# Shaping a minibinder against OHCU decarboxylase

The surface our binder covers is mostly helical, with small alanines and threonines lying among aromatic rings and arginines. It belongs to OHCU decarboxylase from Streptomyces canus, and the binder, a 92-residue miniprotein, meets it mainly through its first two helices and a later loop. Every structure and every shift in binding here comes from computation, not experiment.

The target: MGSPSSSTTRSGACSSTSPPDTSRAEQDRALCQAYAACYHWLEAGTPAHHGRGEYTIAQTAPAMGRPQVAAHHAPRYAELIAEHPDDFTDWDRAFATEVRARTAAATGTPDARELKARAQRLADRLADPHAREVVQDRLDRGPWFTREGQPDATGPTE

The starting binder: MSEEYRKLAKKLIDKVYDKALEKADKDPSPENISQLSNISLVFASFLAAPEEPPDLDPKDPESVAKYIEKQQVKFMPDIGYLTKEQILEYIK

The two are predicted to dock like this:
Amino acid sequence: MGSPSSSTTRSGACSSTSPPDTSRAEQDRALCQAYAACYHWLEAGTPAHHGRGEYTIAQTAPAMGRPQVAAHHAPRYAELIAEHPDDFTDWDRAFATEVRARTAAATGTPDARELKARAQRLADRLADPHAREVVQDRLDRGPWFTREGQPDATGPTE
Amino acid sequence: MSEEYRKLAKKLIDKVYDKALEKADKDPSPENISQLSNISLVFASFLAAPEEPPDLDPKDPESVAKYIEKQQVKFMPDIGYLTKEQILEYIK
Repeated sequence: MGSPSSSTTRSGACSSTSPPDTSRAEQDRALCQAYAACYHWLEAGTPAHHGRGEYTIAQTAPAMGRPQVAAHHAPRYAELIAEHPDDFTDWDRAFATEVRARTAAATGTPDARELKARAQRLADRLADPHAREVVQDRLDRGPWFTREGQPDATGPTE
Repeated sequence: MSEEYRKLAKKLIDKVYDKALEKADKDPSPENISQLSNISLVFASFLAAPEEPPDLDPKDPESVAKYIEKQQVKFMPDIGYLTKEQILEYIK
């Protein structure tokens, strides 16, 4: 990524990296916070809780400029849903697809647009209006397609 | 967002996280761990926000508590969701 100034943050901007005004210490702390929560889930949780721990890491990592960490964690949520389907809800299925889509977009893989469309369909079918609002808010948040303004994207995963 | 804005809001969100962590360390119930996970996502979302969230005044703890309350992800079953009042108690 070229270095947009700290004042470049705006609605709808498509940047896959944290701006320079997010310090490395802040990035590290945010990731550590997500891993600490996941650590506790592993001790005490059900498969649904374990999946939500994976979601937490997979959402945090691209936001903190580490999308390859999310590539490791986002598939685990979907795997847990497949292994324990009665432990998960339609909320979980929508979130699992949303985080996979976001990970794919952040790493530049070709299925990101298909996954995002799938996540949108799952969100639209949620019966609870509050659930639709929450998942829709996640879907509306950028960045999604990081090629704009990102000259040093990871090439092999395109 | 400005450095002062980030510093003030981050401090209060960190305080909520630190309290949730203390509770989960003492009693790792699903409720306490859900609180911790929810606040970690709120913190990451705040740091990554492309612009200052509307209606967030980081000099006002009640405004920050409302922001945190709204930003939480509610999984089903809905446990560990912190209300504004509970968040204010954590901030005190």

Each step edits the binder and is compared with the reference, our best design so far.

## Isoleucine in place of Ser34, tyrosine in place of Ser40, glutamate in place of Met76

In the binder's second helix, Ser34 rests on target Trp41 and Ser40 on target Gln33. Met76, in the loop, touches target Thr89 and hydrogen-bonds through its backbone to Arg52. This version is predicted to bind far worse. No reliable placement emerges, so we cannot trace the cause.

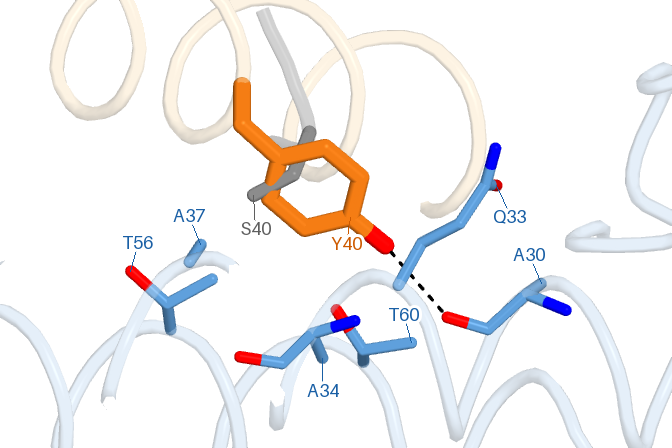
Tyrosine in place of Ser40 near target Gln33 and Ala34, with old side chains gray, new ones orange and target residues blue. Only one of the repeated predictions is pictured each time, with dashes for its possible hydrogen bonds; only those that persist from model to model count as bonds in the text.

## Asparagine in place of Leu47

Leu47, late in the second helix, lies against target Met64. The edit is expected to hurt badly. Asparagine still reaches that methionine, but a polar amide is probably a poor partner for it. Binder Ser37 also loses its hydrogen bond to target Thr56.

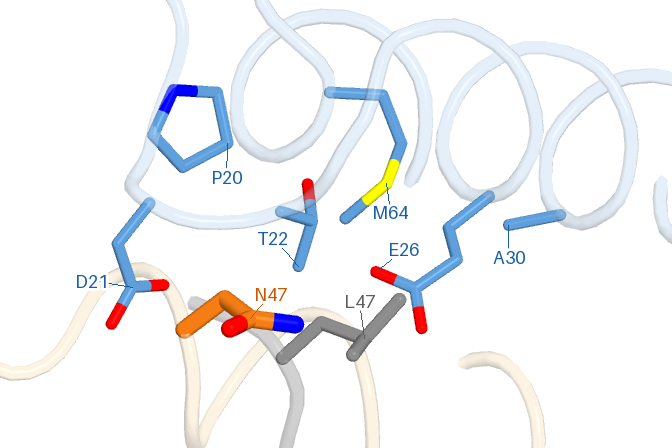
Asparagine in place of Leu47, with target Glu26 and Met64.

## Aspartate in place of Ser45

Nearby, Ser45 only grazes target Arg138. With aspartate, we expect a stronger binder, and this becomes the reference. The carboxylate forms salt bridges with target Arg138 and Arg141, so the gain likely comes from pairing with positive charge that serine left unused.

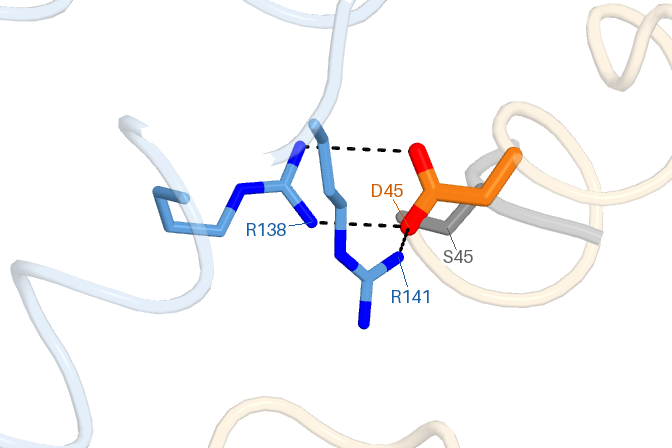
Aspartate in place of Ser45, with target Arg138 and Arg141.

## Leucine in place of Ile33, glycine in place of Ser40, tyrosine in place of Leu41

Along the second helix, Ile33 sits on target His40 and Trp41, and Leu41 on Gln59. Ser40 touches target Gln33 and hydrogen-bonds to the backbone of Ala34. The result is far inferior by the score. Leucine adds target Ala44 and tyrosine reaches Tyr55 and Arg138, but glycine gives up serine's contacts. The binder shifts, and its Lys10 loses a salt bridge to target Glu26, so the local gains may cost the wider fit.

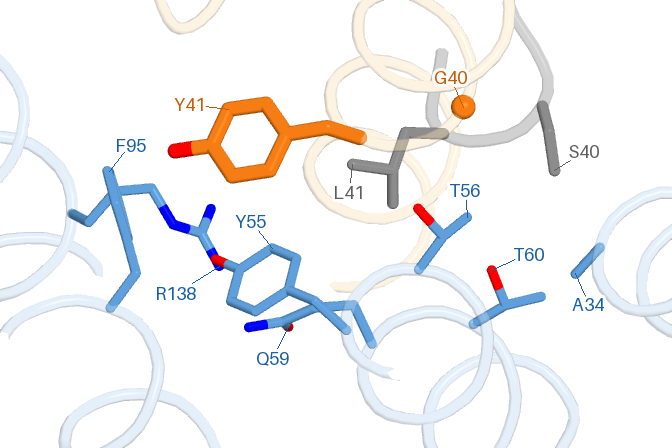
Tyrosine in place of Leu41 and glycine in place of Ser40, with target Ala34, Tyr55 and Arg138.

## Threonine in place of Tyr17, phenylalanine in place of Ser37, tyrosine in place of Ser40

Tyr17, in the first helix, leans on target Gln33 and hydrogen-bonds to its backbone. Ser37 hydrogen-bonds to target Trp41, while Ser40 meets Gln33 and Ala34. We predict much worse binding. Threonine scarcely reaches Gln33, phenylalanine trades the hydrogen bond for packing, and the binder moves. The new rings may be too bulky where serines fit.

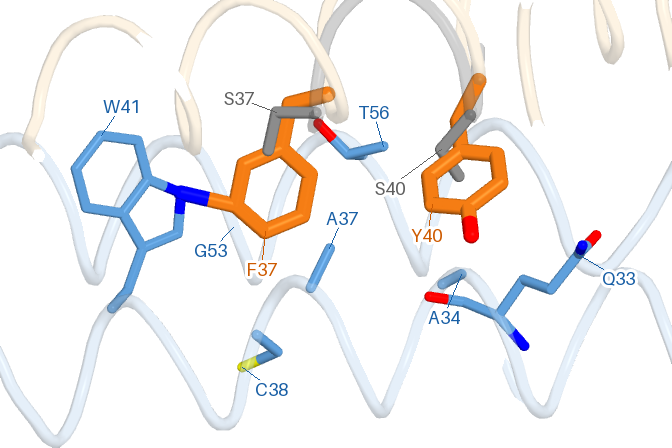
Tyrosine in place of Ser40 and phenylalanine in place of Ser37, with target Gln33, Ala34 and Trp41.

## Asparagine in place of Arg6, tryptophan in place of Ile33, glutamine in place of Pro50

Arg6, in the first helix, touches target Asp21, and Ile33 lies on His40 and Trp41. Pro50, in a loop, has no lasting partner. A weaker binder is expected. Tryptophan extends to target Glu43 and Ala44, and glutamine brushes Pro143, but asparagine lets go of Asp21. That loss or the larger ring could be responsible.

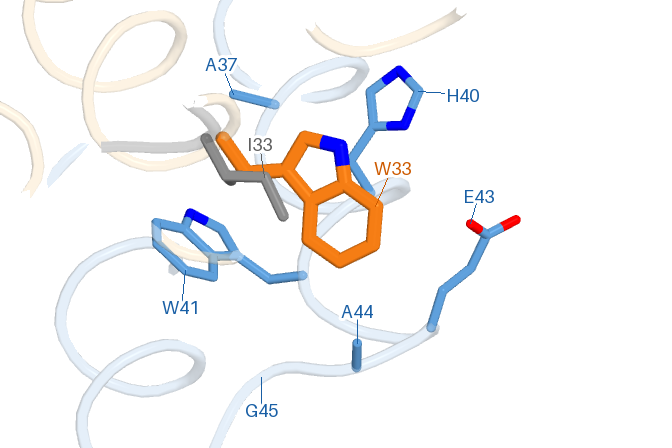
Tryptophan in place of Ile33, with target His40, Trp41 and Ala44.

## Aspartate in place of Leu36, lysine in place of Glu51, arginine in place of Lys74

Leu36, in the second helix, covers target Ala37. In the loops, Glu51 holds nothing steadily and Lys74 skims target His130 and Val134. These edits are expected to hurt. Arginine settles against Val134, but aspartate hardly reaches Ala37, suggesting that a short, charged group suits this nonpolar spot poorly.

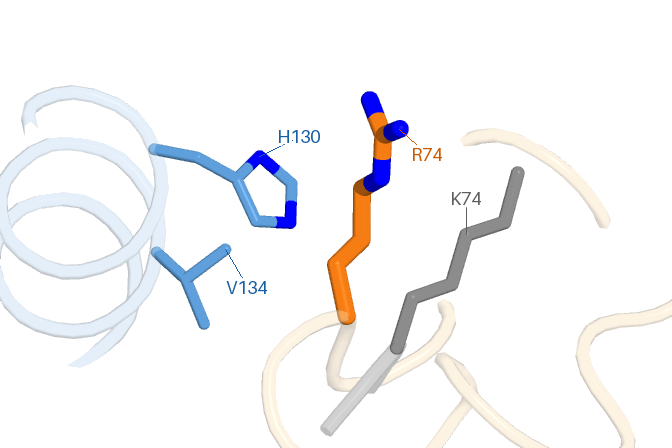
Arginine in place of Lys74, with target His130 and Val134.

## Tyrosine in place of Ile13, leucine in place of Ile33, tyrosine in place of Leu41

Ile13, in the first helix, has no regular target contact. Ile33 meets target His40 and Trp41, and Leu41 meets Gln59. The design is predicted to bind worse. Tyr13 finds no partner, while Tyr41 spreads over target Tyr55, Phe95, Val134 and Arg138. As before with Leu33 and Tyr41, the binder shifts and its Lys10 parts from target Glu26. We cannot separate their effects.

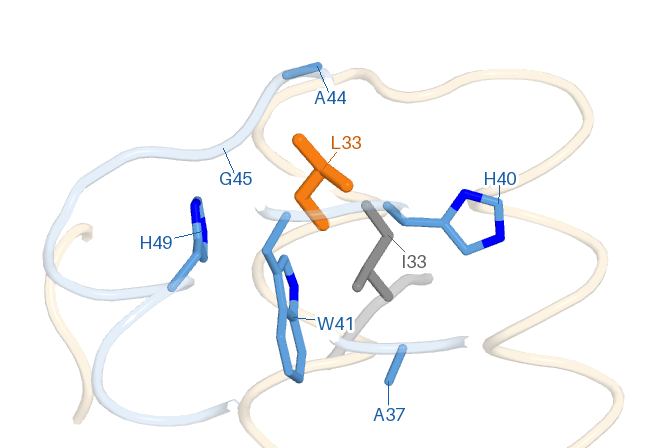
Leucine in place of Ile33, with target His40, Trp41 and Ala44.

## Asparagine in place of Pro30, arginine in place of Leu36, glutamate in place of Gln71

Pro30, early in the second helix, touches target Trp41 and His49, and Leu36 covers Ala37. Gln71, in the third helix, just reaches target Arg141. By the score, this is greatly inferior. Yet arginine hydrogen-bonds to target Ala36 and His40, and glutamate forms a salt bridge with Arg141. Those bonds may not repay the cost of burying charge, or asparagine's lost contact with Trp41.

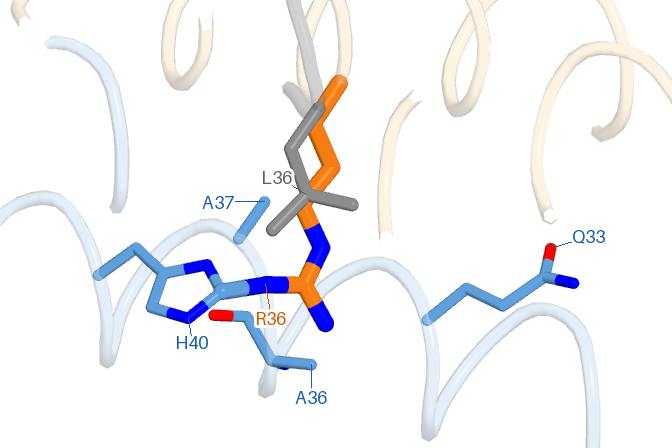
Arginine in place of Leu36, with target Ala36, Ala37 and His40.

## Glutamine in place of Tyr17, valine in place of Ile33, tyrosine in place of Phe75

Tyr17 holds target Gln33, Ile33 rests on His40 and Trp41, and the loop's Phe75 nestles against Arg52, Tyr55 and Phe95. We expect a weaker binder. Glutamine and valine keep their partners, but Tyr75 leaves target Arg52 and Tyr55 while gaining Trp91. Its hydroxyl may reposition the ring, though binder Asp14 also loses its hydrogen bond to target Gln33.

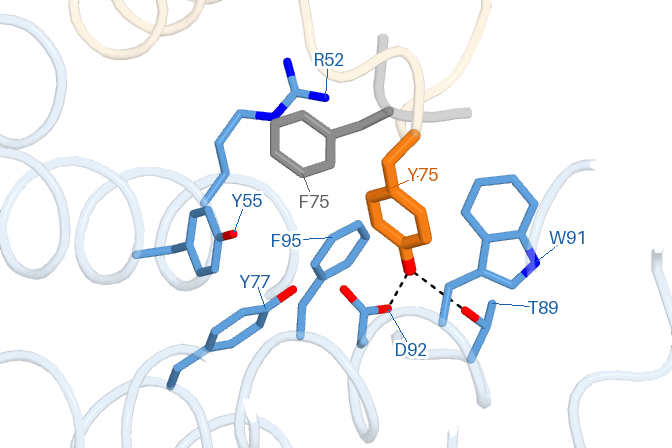
Tyrosine in place of Phe75, with target Arg52, Tyr55, Trp91 and Phe95.

## Glutamine in place of Glu51

This loop glutamate has no steady hold on the target. Predicted binding is essentially unchanged, and the reference stays. Glutamine finds no partner either, so the charge here seems to matter little.

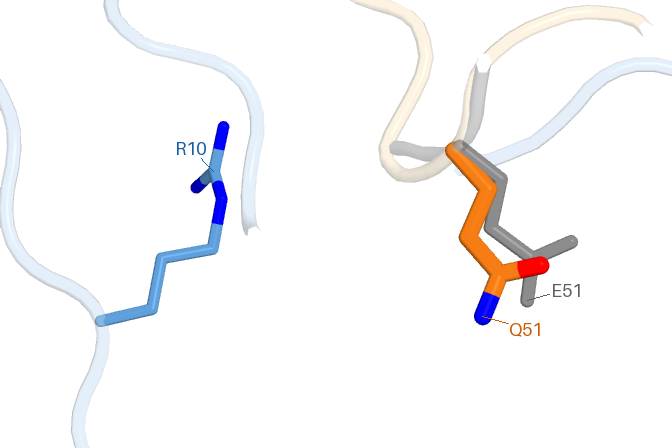
Glutamine in place of Glu51, with target Arg10.

## Glutamate in place of Tyr17, glutamine in place of Ala44, histidine in place of Phe75

Tyr17 lies on target Gln33, the second helix's Ala44 on Thr60, and Phe75 among Arg52, Tyr55 and Phe95. The combination is expected to hurt severely. The complex has no dependable arrangement to inspect, though making all these packing residues more polar is a plausible cause.

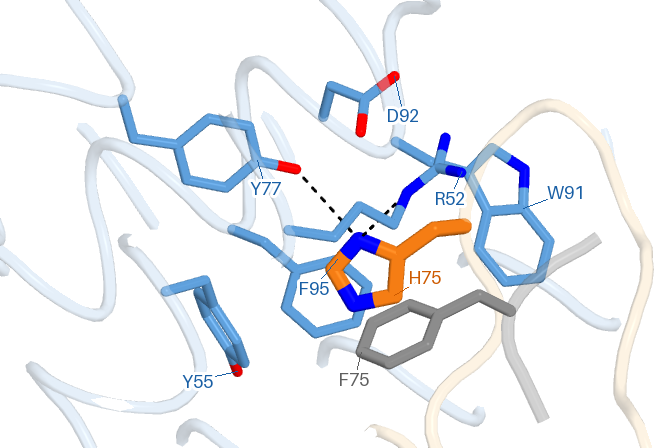
Histidine in place of Phe75, with target Arg52, Tyr55 and Phe95.

## Phenylalanine in place of Tyr17, threonine in place of Ser37, phenylalanine in place of Leu41

Tyr17 packs and hydrogen-bonds at target Gln33, Ser37 hydrogen-bonds to Trp41, and Leu41 touches Gln59. This design is predicted to bind better and becomes the reference. Phe17 keeps the packing without the hydrogen bond. Thr37 keeps its bond and adds contact with target Thr56, while Phe41 covers Tyr55, Thr56 and Gln59. Fuller packing probably helps, though no edit can claim the credit alone.

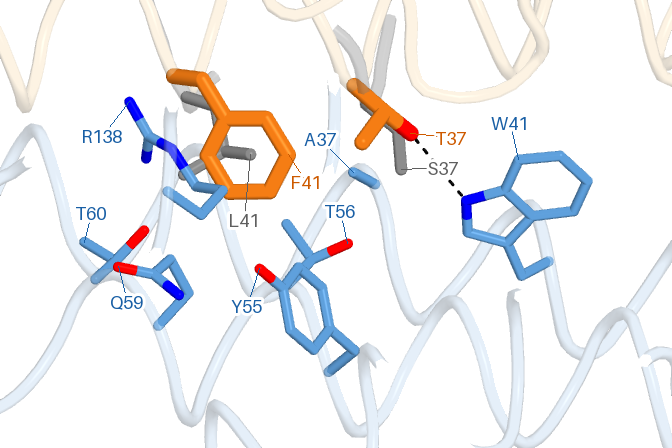
Phenylalanine in place of Leu41 and threonine in place of Ser37, with target Trp41, Tyr55, Thr56 and Gln59.

## Valine in place of Ala24, aspartate in place of Pro50, glutamine in place of Lys92

Ala24, in the first helix, touches target His40. Pro50 grazes target Pro19, and the terminal Lys92 has no stable partner. The score is about level, so we keep the reference. Valine still meets His40 and the others make no lasting contact. Binder Asp25 loses its hydrogen bond to target His40, apparently at little net cost.

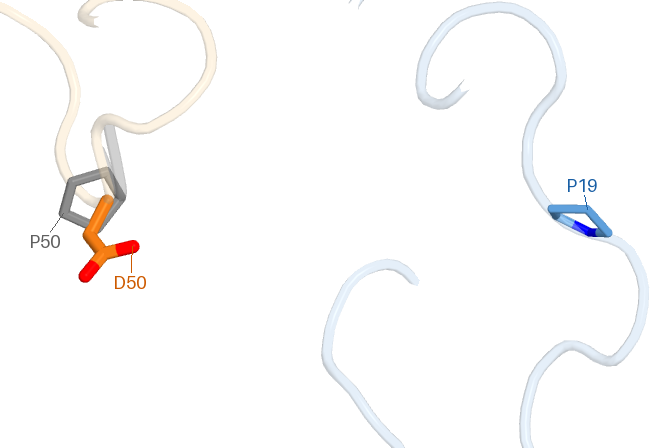
Aspartate in place of Pro50, with target Pro19.

## Leucine in place of Phe43

From the second helix, Phe43 spans target Arg29, Ala30 and Gln33. Leucine is expected to make a weaker binder. It retains only Ala30, suggesting that this patch needs the ring's breadth.

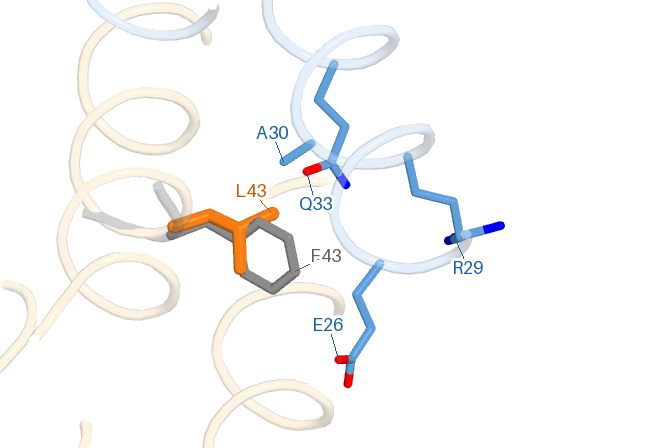
Leucine in place of Phe43, with target Arg29, Ala30 and Gln33.

## Valine in place of Ser40

Ser40 now rests against target Gln33. Valine is expected neither to help nor to hurt, and we do not keep it. It adds target Ala34 and Thr56, perhaps offset as binder Leu36 leaves target His40 and binder Phe43 leaves target Arg29.

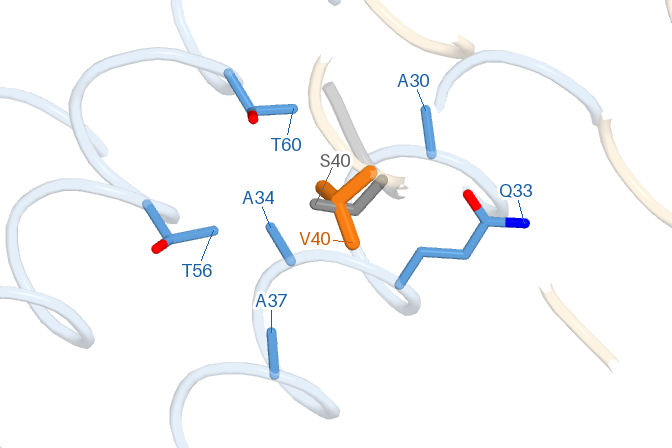
Valine in place of Ser40, with target Gln33, Ala34 and Thr56.

## What this target wants

Our best design carries Phe17, Thr37, Phe41 and Asp45, and is predicted to bind far better than the start.

The final binder: MSEEYRKLAKKLIDKVFDKALEKADKDPSPENISQLTNISFVFADFLAAPEEPPDLDPKDPESVAKYIEKQQVKFMPDIGYLTKEQILEYIK

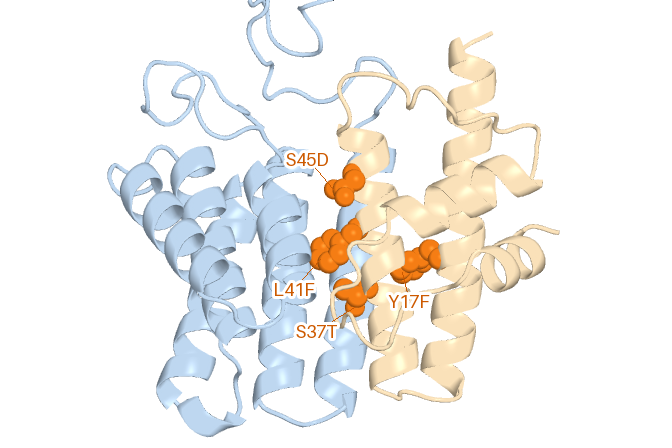
The final complex, target pale blue and binder pale orange, with side chains that differ from the start as orange spheres.

The predictions favor a well-packed second helix. Single edits support an acid at binder position 45 facing target Arg138 and Arg141, a broad ring at 43 over target Arg29, Ala30 and Gln33, and a hydrophobic residue at 47 against target Met64. Position 40 accepts serine or valine.

Grouped edits point more tentatively to phenylalanine at binder positions 17, 41 and 75, a small hydroxyl-bearing residue at 37, isoleucine at 33 and leucine at 36. In the first helix, binder Lys10 pairs with target Glu26, and binder Asp14 and Asp18 with target Arg29, though none is edited here.

The predictions argue against asparagine at 47 and leucine at 43 and, less directly, against charge at 36, large rings at 37 or 40, and extra contacts that push the whole binder out of position.